Antibody mutants against an ASCH domain-containing protein

The starting design is an antibody Fv whose heavy CDR-H3 loop lies across the strands, helices and loops of the target, an ASCH domain-containing protein. All structures and outcomes here are computed rather than measured, with changes in binding reflecting how a model rates each predicted interface.

Target: MTIKVNGKDVEAYRLIMRKTNALDILKGTKKIEIRDFSKTYGDMFIDPEKEKVYLKKMEEPDFEYIDKNGVAECDKIYKDTKYIYFTNYNNSWDLVAEIEQIFMLWFTDDDMEFLSKELNFHDLEESYKEYKANGHDDNEDGTPAFFAIELKGVVSHRGLA

Starting design: VH: QVQLVQSGAEVKKPGSSVKVSCKASGGTLNFNIIGWVRQAPGQGLEWVGSVLPIWEYTNYARKFQGRVTITADKSSNIAYMELTSLRFEDTAVYYCARMGNPIYISPRRDRTKNNTVWGQGTTVTVSS VL: QSALTQPPSASGSPGQSVTISCTGTYNDDEPLGGVSWYQQHAGKVPKLMIFEGSKRPSGVPDRFSGSKSGNTASLTVSGLQAEDEADYYCSSLSFGDLSMVFGGGTKLTVL

Predicted complex (target, then binder):
Amino acid sequence: MTIKVNGKDVEAYRLIMRKTNALDILKGTKKIEIRDFSKTYGDMFIDPEKEKVYLKKMEEPDFEYIDKNGVAECDKIYKDTKYIYFTNYNNSWDLVAEIEQIFMLWFTDDDMEFLSKELNFHDLEESYKEYKANGHDDNEDGTPAFFAIELKGVVSHRGLA
Amino acid sequence: QVQLVQSGAEVKKPGSSVKVSCKASGGTLNFNIIGWVRQAPGQGLEWVGSVLPIWEYTNYARKFQGRVTITADKSSNIAYMELTSLRFEDTAVYYCARMGNPIYISPRRDRTKNNTVWGQGTTVTVSS
Amino acid sequence: QSALTQPPSASGSPGQSVTISCTGTYNDDEPLGGVSWYQQHAGKVPKLMIFEGSKRPSGVPDRFSGSKSGNTASLTVSGLQAEDEADYYCSSLSFGDLSMVFGGGTKLTVL
């Protein structure tokens, strides 16, 4: 969707969220939003042309999964959109946030440790504990489970405070 | 563990069509290249075509362009290969294979694992 | 790569080493990418022995090794055993266009 930021038209993702979570973003206590790794969010976030470039890079014999700046090559496939417009179904409030980065998460010990240690993010820990208690291996099939959206800050809001 | 189970053997007349299915269990097809490979009696392995189910990308060997359609049903975890205008030389065992390198690999874990899996094969016999 | 060339046959006695070559024949301006090797016993499905030129899947003995020099990939089977008698195929996969190429196959005979 197109929105105004500092008088300029910019593209934004439109996401539905509970008001309590939006209030946590506004307060600065919530800095990462999690979405399922699904076709719905894949179609929203992924640029098909960047995806094709990524796939061609993977066939190179010297391909490295992490670039010199520590960025995963698979996380370079997202659209150029830098903003999220959060609201509810009735649009009774909204909040615009700037995106720091979008990255893929696997439901694994390594990724849970990364979230905890590097990002001080713990919201998935109980769900991961249940996932493992239900007999799942943390290395099973290597399928990404989530898109993680790291937020840079709040740009604007309406109807929240 | 991922397993691929293919549909049963088929006997077909020249000029007809065949649709072979490949159902995965123990893992998803959606993030891996799914290749279709055939082997005629006494012959080597021959690529027919591929699909990447998550984005529905396909490609076909030039020899089969215009006669083959490869699809995937992401929700049922089944890939399909349909070959039309069958000829006697299309008599072969048709395999599906899930290539072991998924298109997305976590930068935070060891990547030495490759889980390439083949289906059991589907014999297609073209005879009058 | 539009073609991969293998010798049609190879042989060795038990305990010996045998090397099977796989040469790209169409595009010598581009290095041969990560090659896979498949073993196929008569009447069986192919089994992955080597991927990405030299890596072994779990459960494949270390007497199977892969290497590459220029536009030629090689599969070496050391300590040859009777059960190694099979057809061997090299293969190349392109992620960019989803295409695969197979060599013509090498029948390995254990004498």

Numbering runs sequentially along each chain. Antibody residues are marked heavy or light, and all others are the target's. Heavy Y104 sits among F37, Y54, M104 and W106 and hydrogen-bonds to E51, while heavy S106 and heavy R108 engage D111. CDR-H1 and CDR-H2 flank this patch, and light CDR-L3 meets the helix carrying L55, M58 and E59. Each mutant is compared with the parent, the best design so far.

What does heavy Y104M+I105F+P107F do? Besides the tyrosine's pocket, these CDR-H3 mutations involve heavy I105, which rests on Y65, and heavy P107, which rests on I66 and A72.

Result: The mutant ranks far worse, and the model cannot place it reliably. Losing the tyrosine and crowding the loop with new rings are both plausible causes.

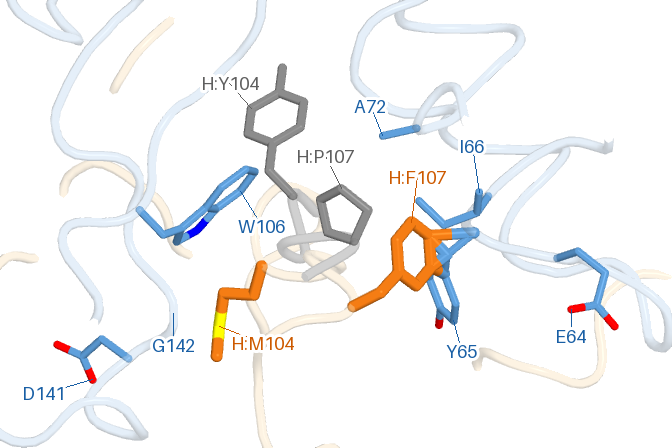
Heavy Y104M and P107F near target Y65, I66, A72 and W106, with old side chains gray, new ones orange and target residues blue. These views use one predicted model apiece and draw its polar contacts as dashes; the text goes by what most predictions agree on, which may be fewer bonds.

How does heavy I103E+S106F fare? The isoleucine touches L55 and bonds through its backbone to Y54, while the serine touches W106 and bonds to D111.

Result: It scores far below the parent, with no dependable binding position. A charge beside greasy L55 may be costly, as may the missing hydroxyl.

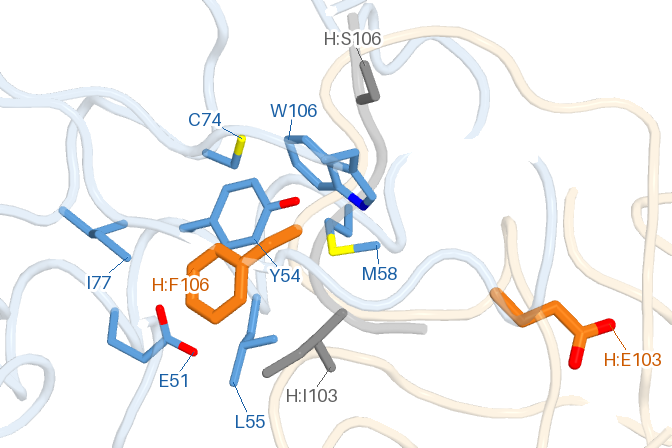
Heavy I103E and S106F laid onto the parent's pose, near target Y54, L55 and W106.

What about heavy R111K, at a CDR-H3 position with no lasting target contact?

Result: It ranks better and becomes the parent. The lysine makes no lasting contact either, so the contacts leave the gain unexplained.

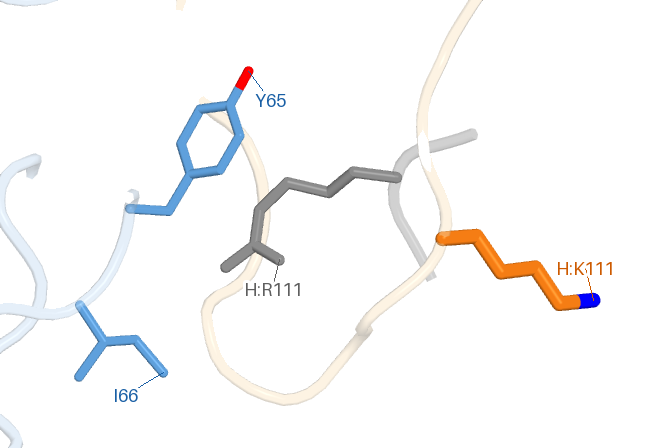
Heavy R111K near target Y65 and I66.

What happens with heavy Y104D, replacing the ring that fills the pocket and bonds to E51?

Result: Predicted binding is far weaker, and no reliable pose emerges. Aspartate probably leaves the hydrophobic pocket underfilled while putting a negative charge near acidic E51.

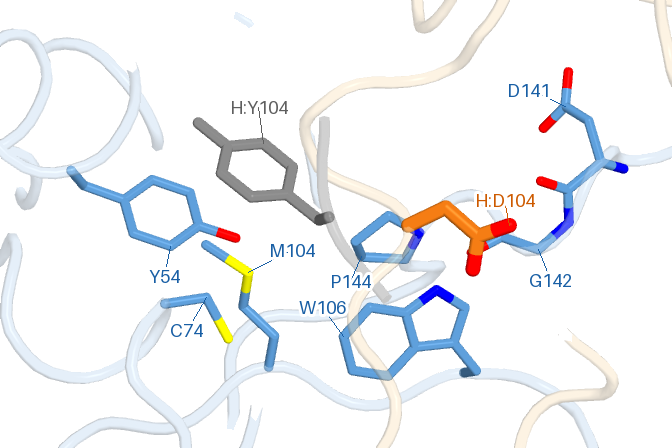
Heavy Y104D near target Y54, M104, W106 and P144.

How does heavy T28A+Y57S+Y104W compare? Along with the pocket tyrosine, it changes a CDR-H1 threonine touching T143 and a CDR-H2 tyrosine bonded to E51.

Result: It ranks far worse. Tryptophan still occupies the pocket, but the alanine and serine lose touch with the target. Both tyrosine bonds to E51 disappear, suggesting that bulk alone is insufficient.

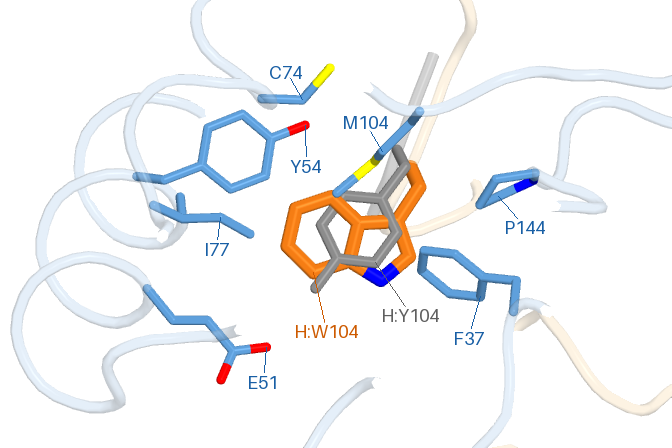
Heavy Y104W among target F37, E51, Y54, M104 and P144.

What comes of heavy G26Q, at a CDR-H1 glycine that does not steadily touch the target?

Result: This is a poorer predicted binder. Glutamine gains no contact, and heavy W55 loses K39. Glycine may permit a loop shape that glutamine disfavors.

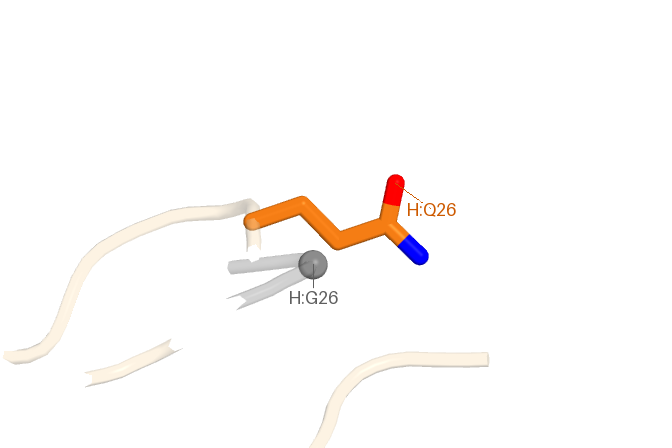
Heavy G26Q, with no target residue near enough to draw.

What does heavy Y104I+R108Y do? Besides the pocket tyrosine, it replaces an arginine that pairs with D111, lies against F114 and bonds to the M104 backbone.

Result: The mutant scores below the parent. Isoleucine keeps part of the pocket packing but cannot bond to E51. The new tyrosine bonds to D111 without a salt bridge, and new contacts elsewhere apparently fail to compensate.

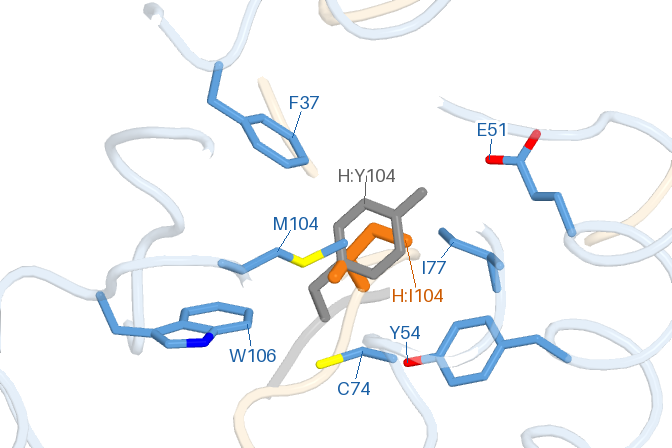
Heavy Y104I among target F37, E51, Y54, M104 and W106.

How does heavy T28D+R98H+S106F fare? The threonine touches T143, the CDR-H3 arginine forms a salt bridge with D141, and the serine bonds to D111.

Result: It ranks worse. Aspartate only grazes T143, and histidine loses the salt bridge. Phenylalanine finds room against W106, T108, D110 and E140, but heavy R108 leaves M104 and F114. The added packing may not repay the lost polar bonds.

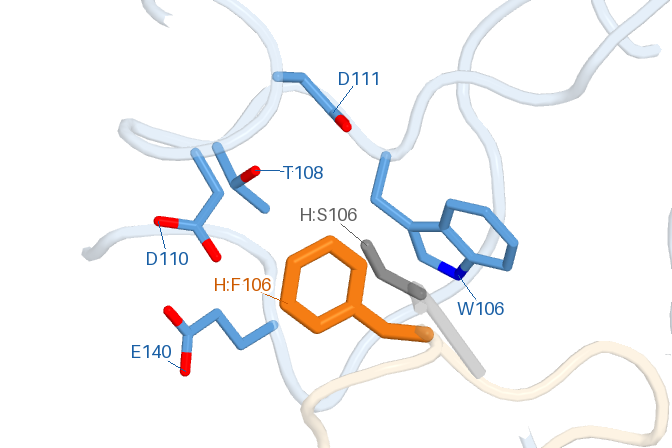
Heavy S106F near target W106, T108, D110, D111 and E140.

What about heavy I103L + light G96A? The isoleucine touches L55, and the two backbones bond to Y54 and E59, respectively.

Result: The pair is predicted to bind more tightly and is carried forward. Both backbone bonds survive, leucine packs against M58, and alanine reaches K56. These modest hydrophobic changes may fit the helix better, though neither is tested alone.

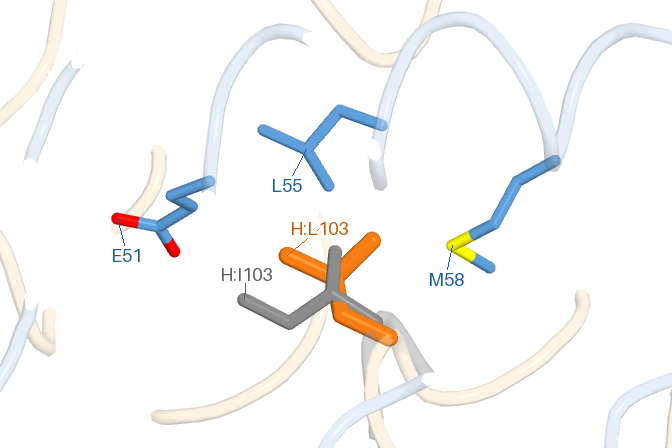
Heavy I103L beside target E51, L55 and M58.

What happens with heavy I54H+E56Y+R109Q? In CDR-H2, the isoleucine touches F37 and S38 and the glutamate touches K39. The CDR-H3 arginine lies against T108 and D110.

Result: It scores far below the parent. Tyrosine keeps K39 and glutamine bonds to T108, but histidine only skims the surface, and heavy W55 and Y57 lose their E51 bonds. Looser CDR-H2 packing and the removal of complementary charges could both contribute.

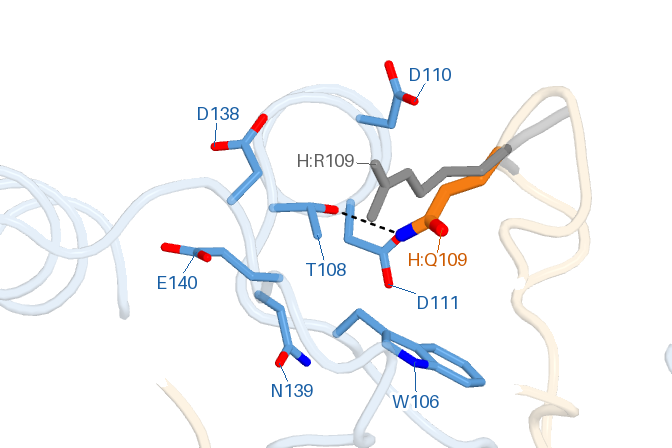
Heavy R109Q near target T108, D110 and D111.

How does heavy I105V+T112V + light F95Y compare? The isoleucine rests on Y65, the threonine has no stable contact, and the phenylalanine covers L55 and M58 while its backbone bonds to E59.

Result: This better predicted binder becomes the parent. Both valines touch Y65, which also gains a backbone bond from heavy P102, and the tyrosine adds packing on E59. Fuller coverage of Y65 and the helix is a likely reason.

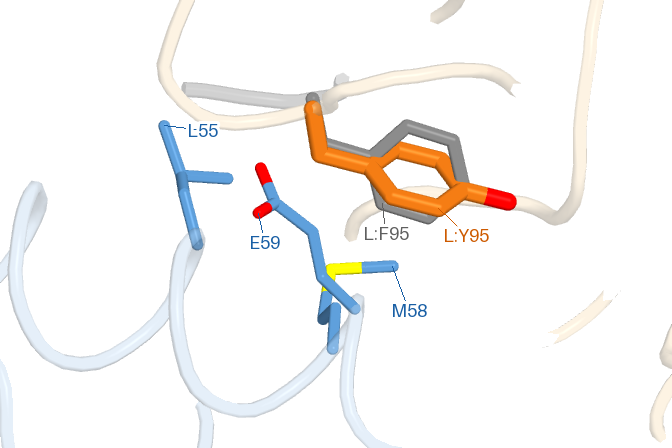
Light F95Y against target L55, M58 and E59.

What does heavy F31N+N32Y+W55L do? In CDR-H1, the phenylalanine touches F37, T143 and P144, while the asparagine makes no regular contact. The tryptophan spans F37, K39, G42 and I46 and bonds to E51.

Result: It ranks better, and all three mutations are kept. The new asparagine bonds to the G142 backbone, tyrosine brushes D141, and leucine sits on F37 and S38. Smaller side chains at heavy 31 and 55 may seat the loops better, even without the tryptophan's E51 bond.

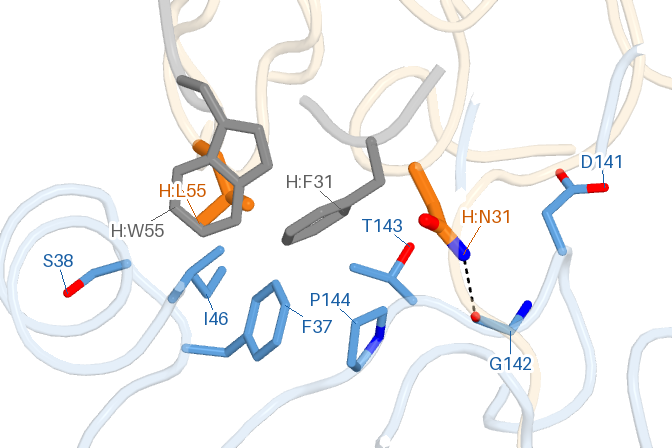
Heavy W55L and F31N near target F37, S38, G142 and T143.

What comes of heavy Y32W+Y104N+S106P? These replace the tyrosine brushing D141, the pocket tyrosine and the serine bonded to D111.

Result: The mutant ranks far worse and has no trustworthy pose. Asparagine is probably too small and polar for the pocket, and proline may distort the loop.

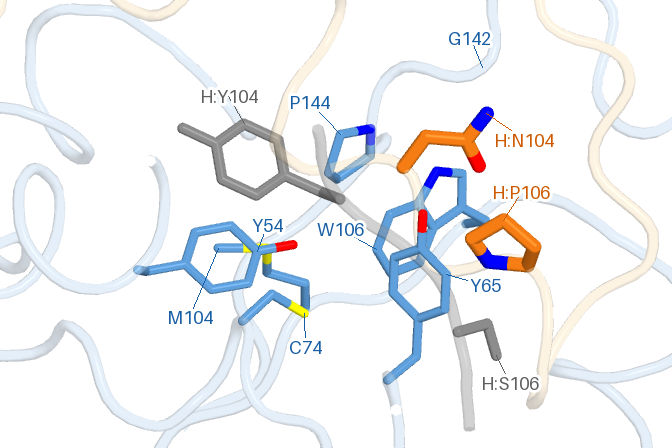
Heavy Y104N and S106P near target Y54, M104, W106 and P144.

How does heavy R98G+L103Y+R108T fare? The arginines pair with D141 and D111, respectively, and the leucine touches L55 and bonds through its backbone to Y54.

Result: It is predicted to bind more weakly, and the pose shifts. Tyrosine keeps L55 but loses the Y54 bond, glycine loses contact, and threonine merely grazes D110. Removing both salt bridges probably loosens CDR-H3.

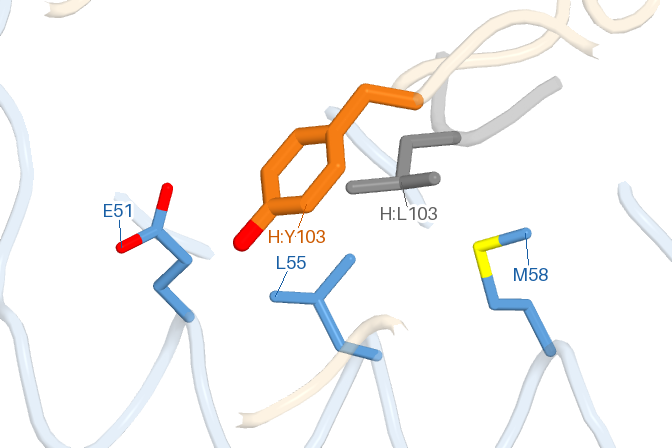
Heavy L103Y beside target E51, L55 and M58.

What about heavy G27E+Y57F+S106H? The CDR-H1 glycine just reaches D141, the tyrosine bonds to E51, and the serine contacts W106 and D111.

Result: It scores far below the parent. Histidine keeps the serine's contacts, but heavy Y104 loses C74 and W106. Phenylalanine cannot bond to E51, and glutamate makes no contact, perhaps repelled by D141. Any of these could matter.

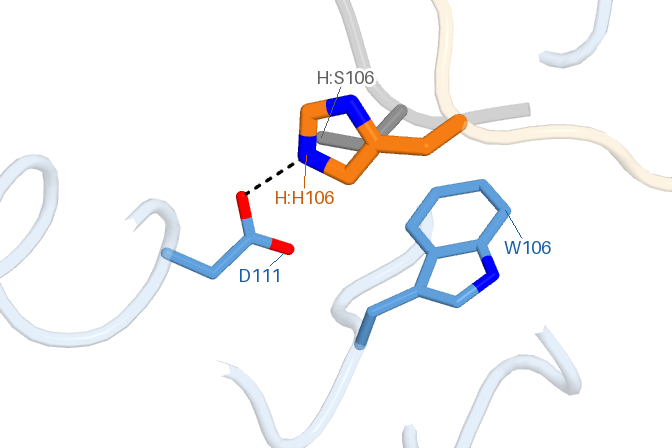
Heavy S106H beside target W106 and D111.

The best design combines heavy F31N+N32Y+W55L+I103L+I105V+R111K+T112V with light F95Y+G96A. It ranks far better than the start, and its interface is predicted with confidence.

Final design: VH: QVQLVQSGAEVKKPGSSVKVSCKASGGTLNNYIIGWVRQAPGQGLEWVGSVLPILEYTNYARKFQGRVTITADKSSNIAYMELTSLRFEDTAVYYCARMGNPLYVSPRRDKVKNNTVWGQGTTVTVSS VL: QSALTQPPSASGSPGQSVTISCTGTYNDDEPLGGVSWYQQHAGKVPKLMIFEGSKRPSGVPDRFSGSKSGNTASLTVSGLQAEDEADYYCSSLSYADLSMVFGGGTKLTVL

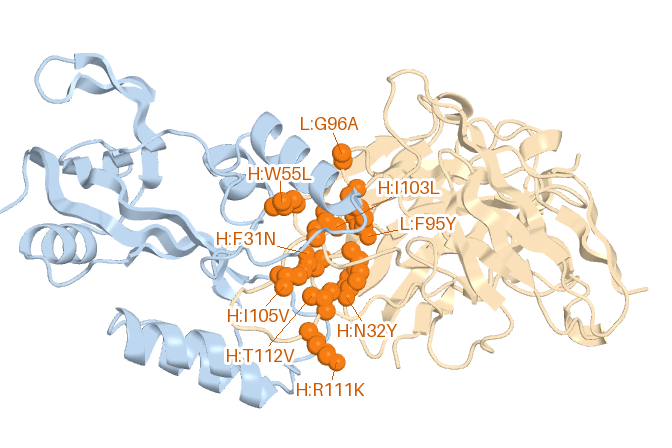
The final complex, with the target pale blue, the antibody pale orange and side chains that differ from the start as orange spheres.

The predictions favor tyrosine at heavy 104, filling the pocket and bonding to E51. Every mutant replacing it ranks worse, though only aspartate is tested alone. With less certainty, since these positions change only in combinations, they favor tyrosine at heavy 57 for E51, serine at heavy 106 for D111, and arginines at heavy 98 and 108 for D141 and D111.

Around that core, the preferred designs put aliphatic side chains at heavy 54, 55, 103, 105 and 112, asparagine at heavy 31, and light Y95 and A96 against the helix. The predictions argue against putting a negative charge in the pocket, giving up the salt bridges or the tyrosine bonds to E51, enlarging heavy 106, or replacing heavy G26 with glutamine.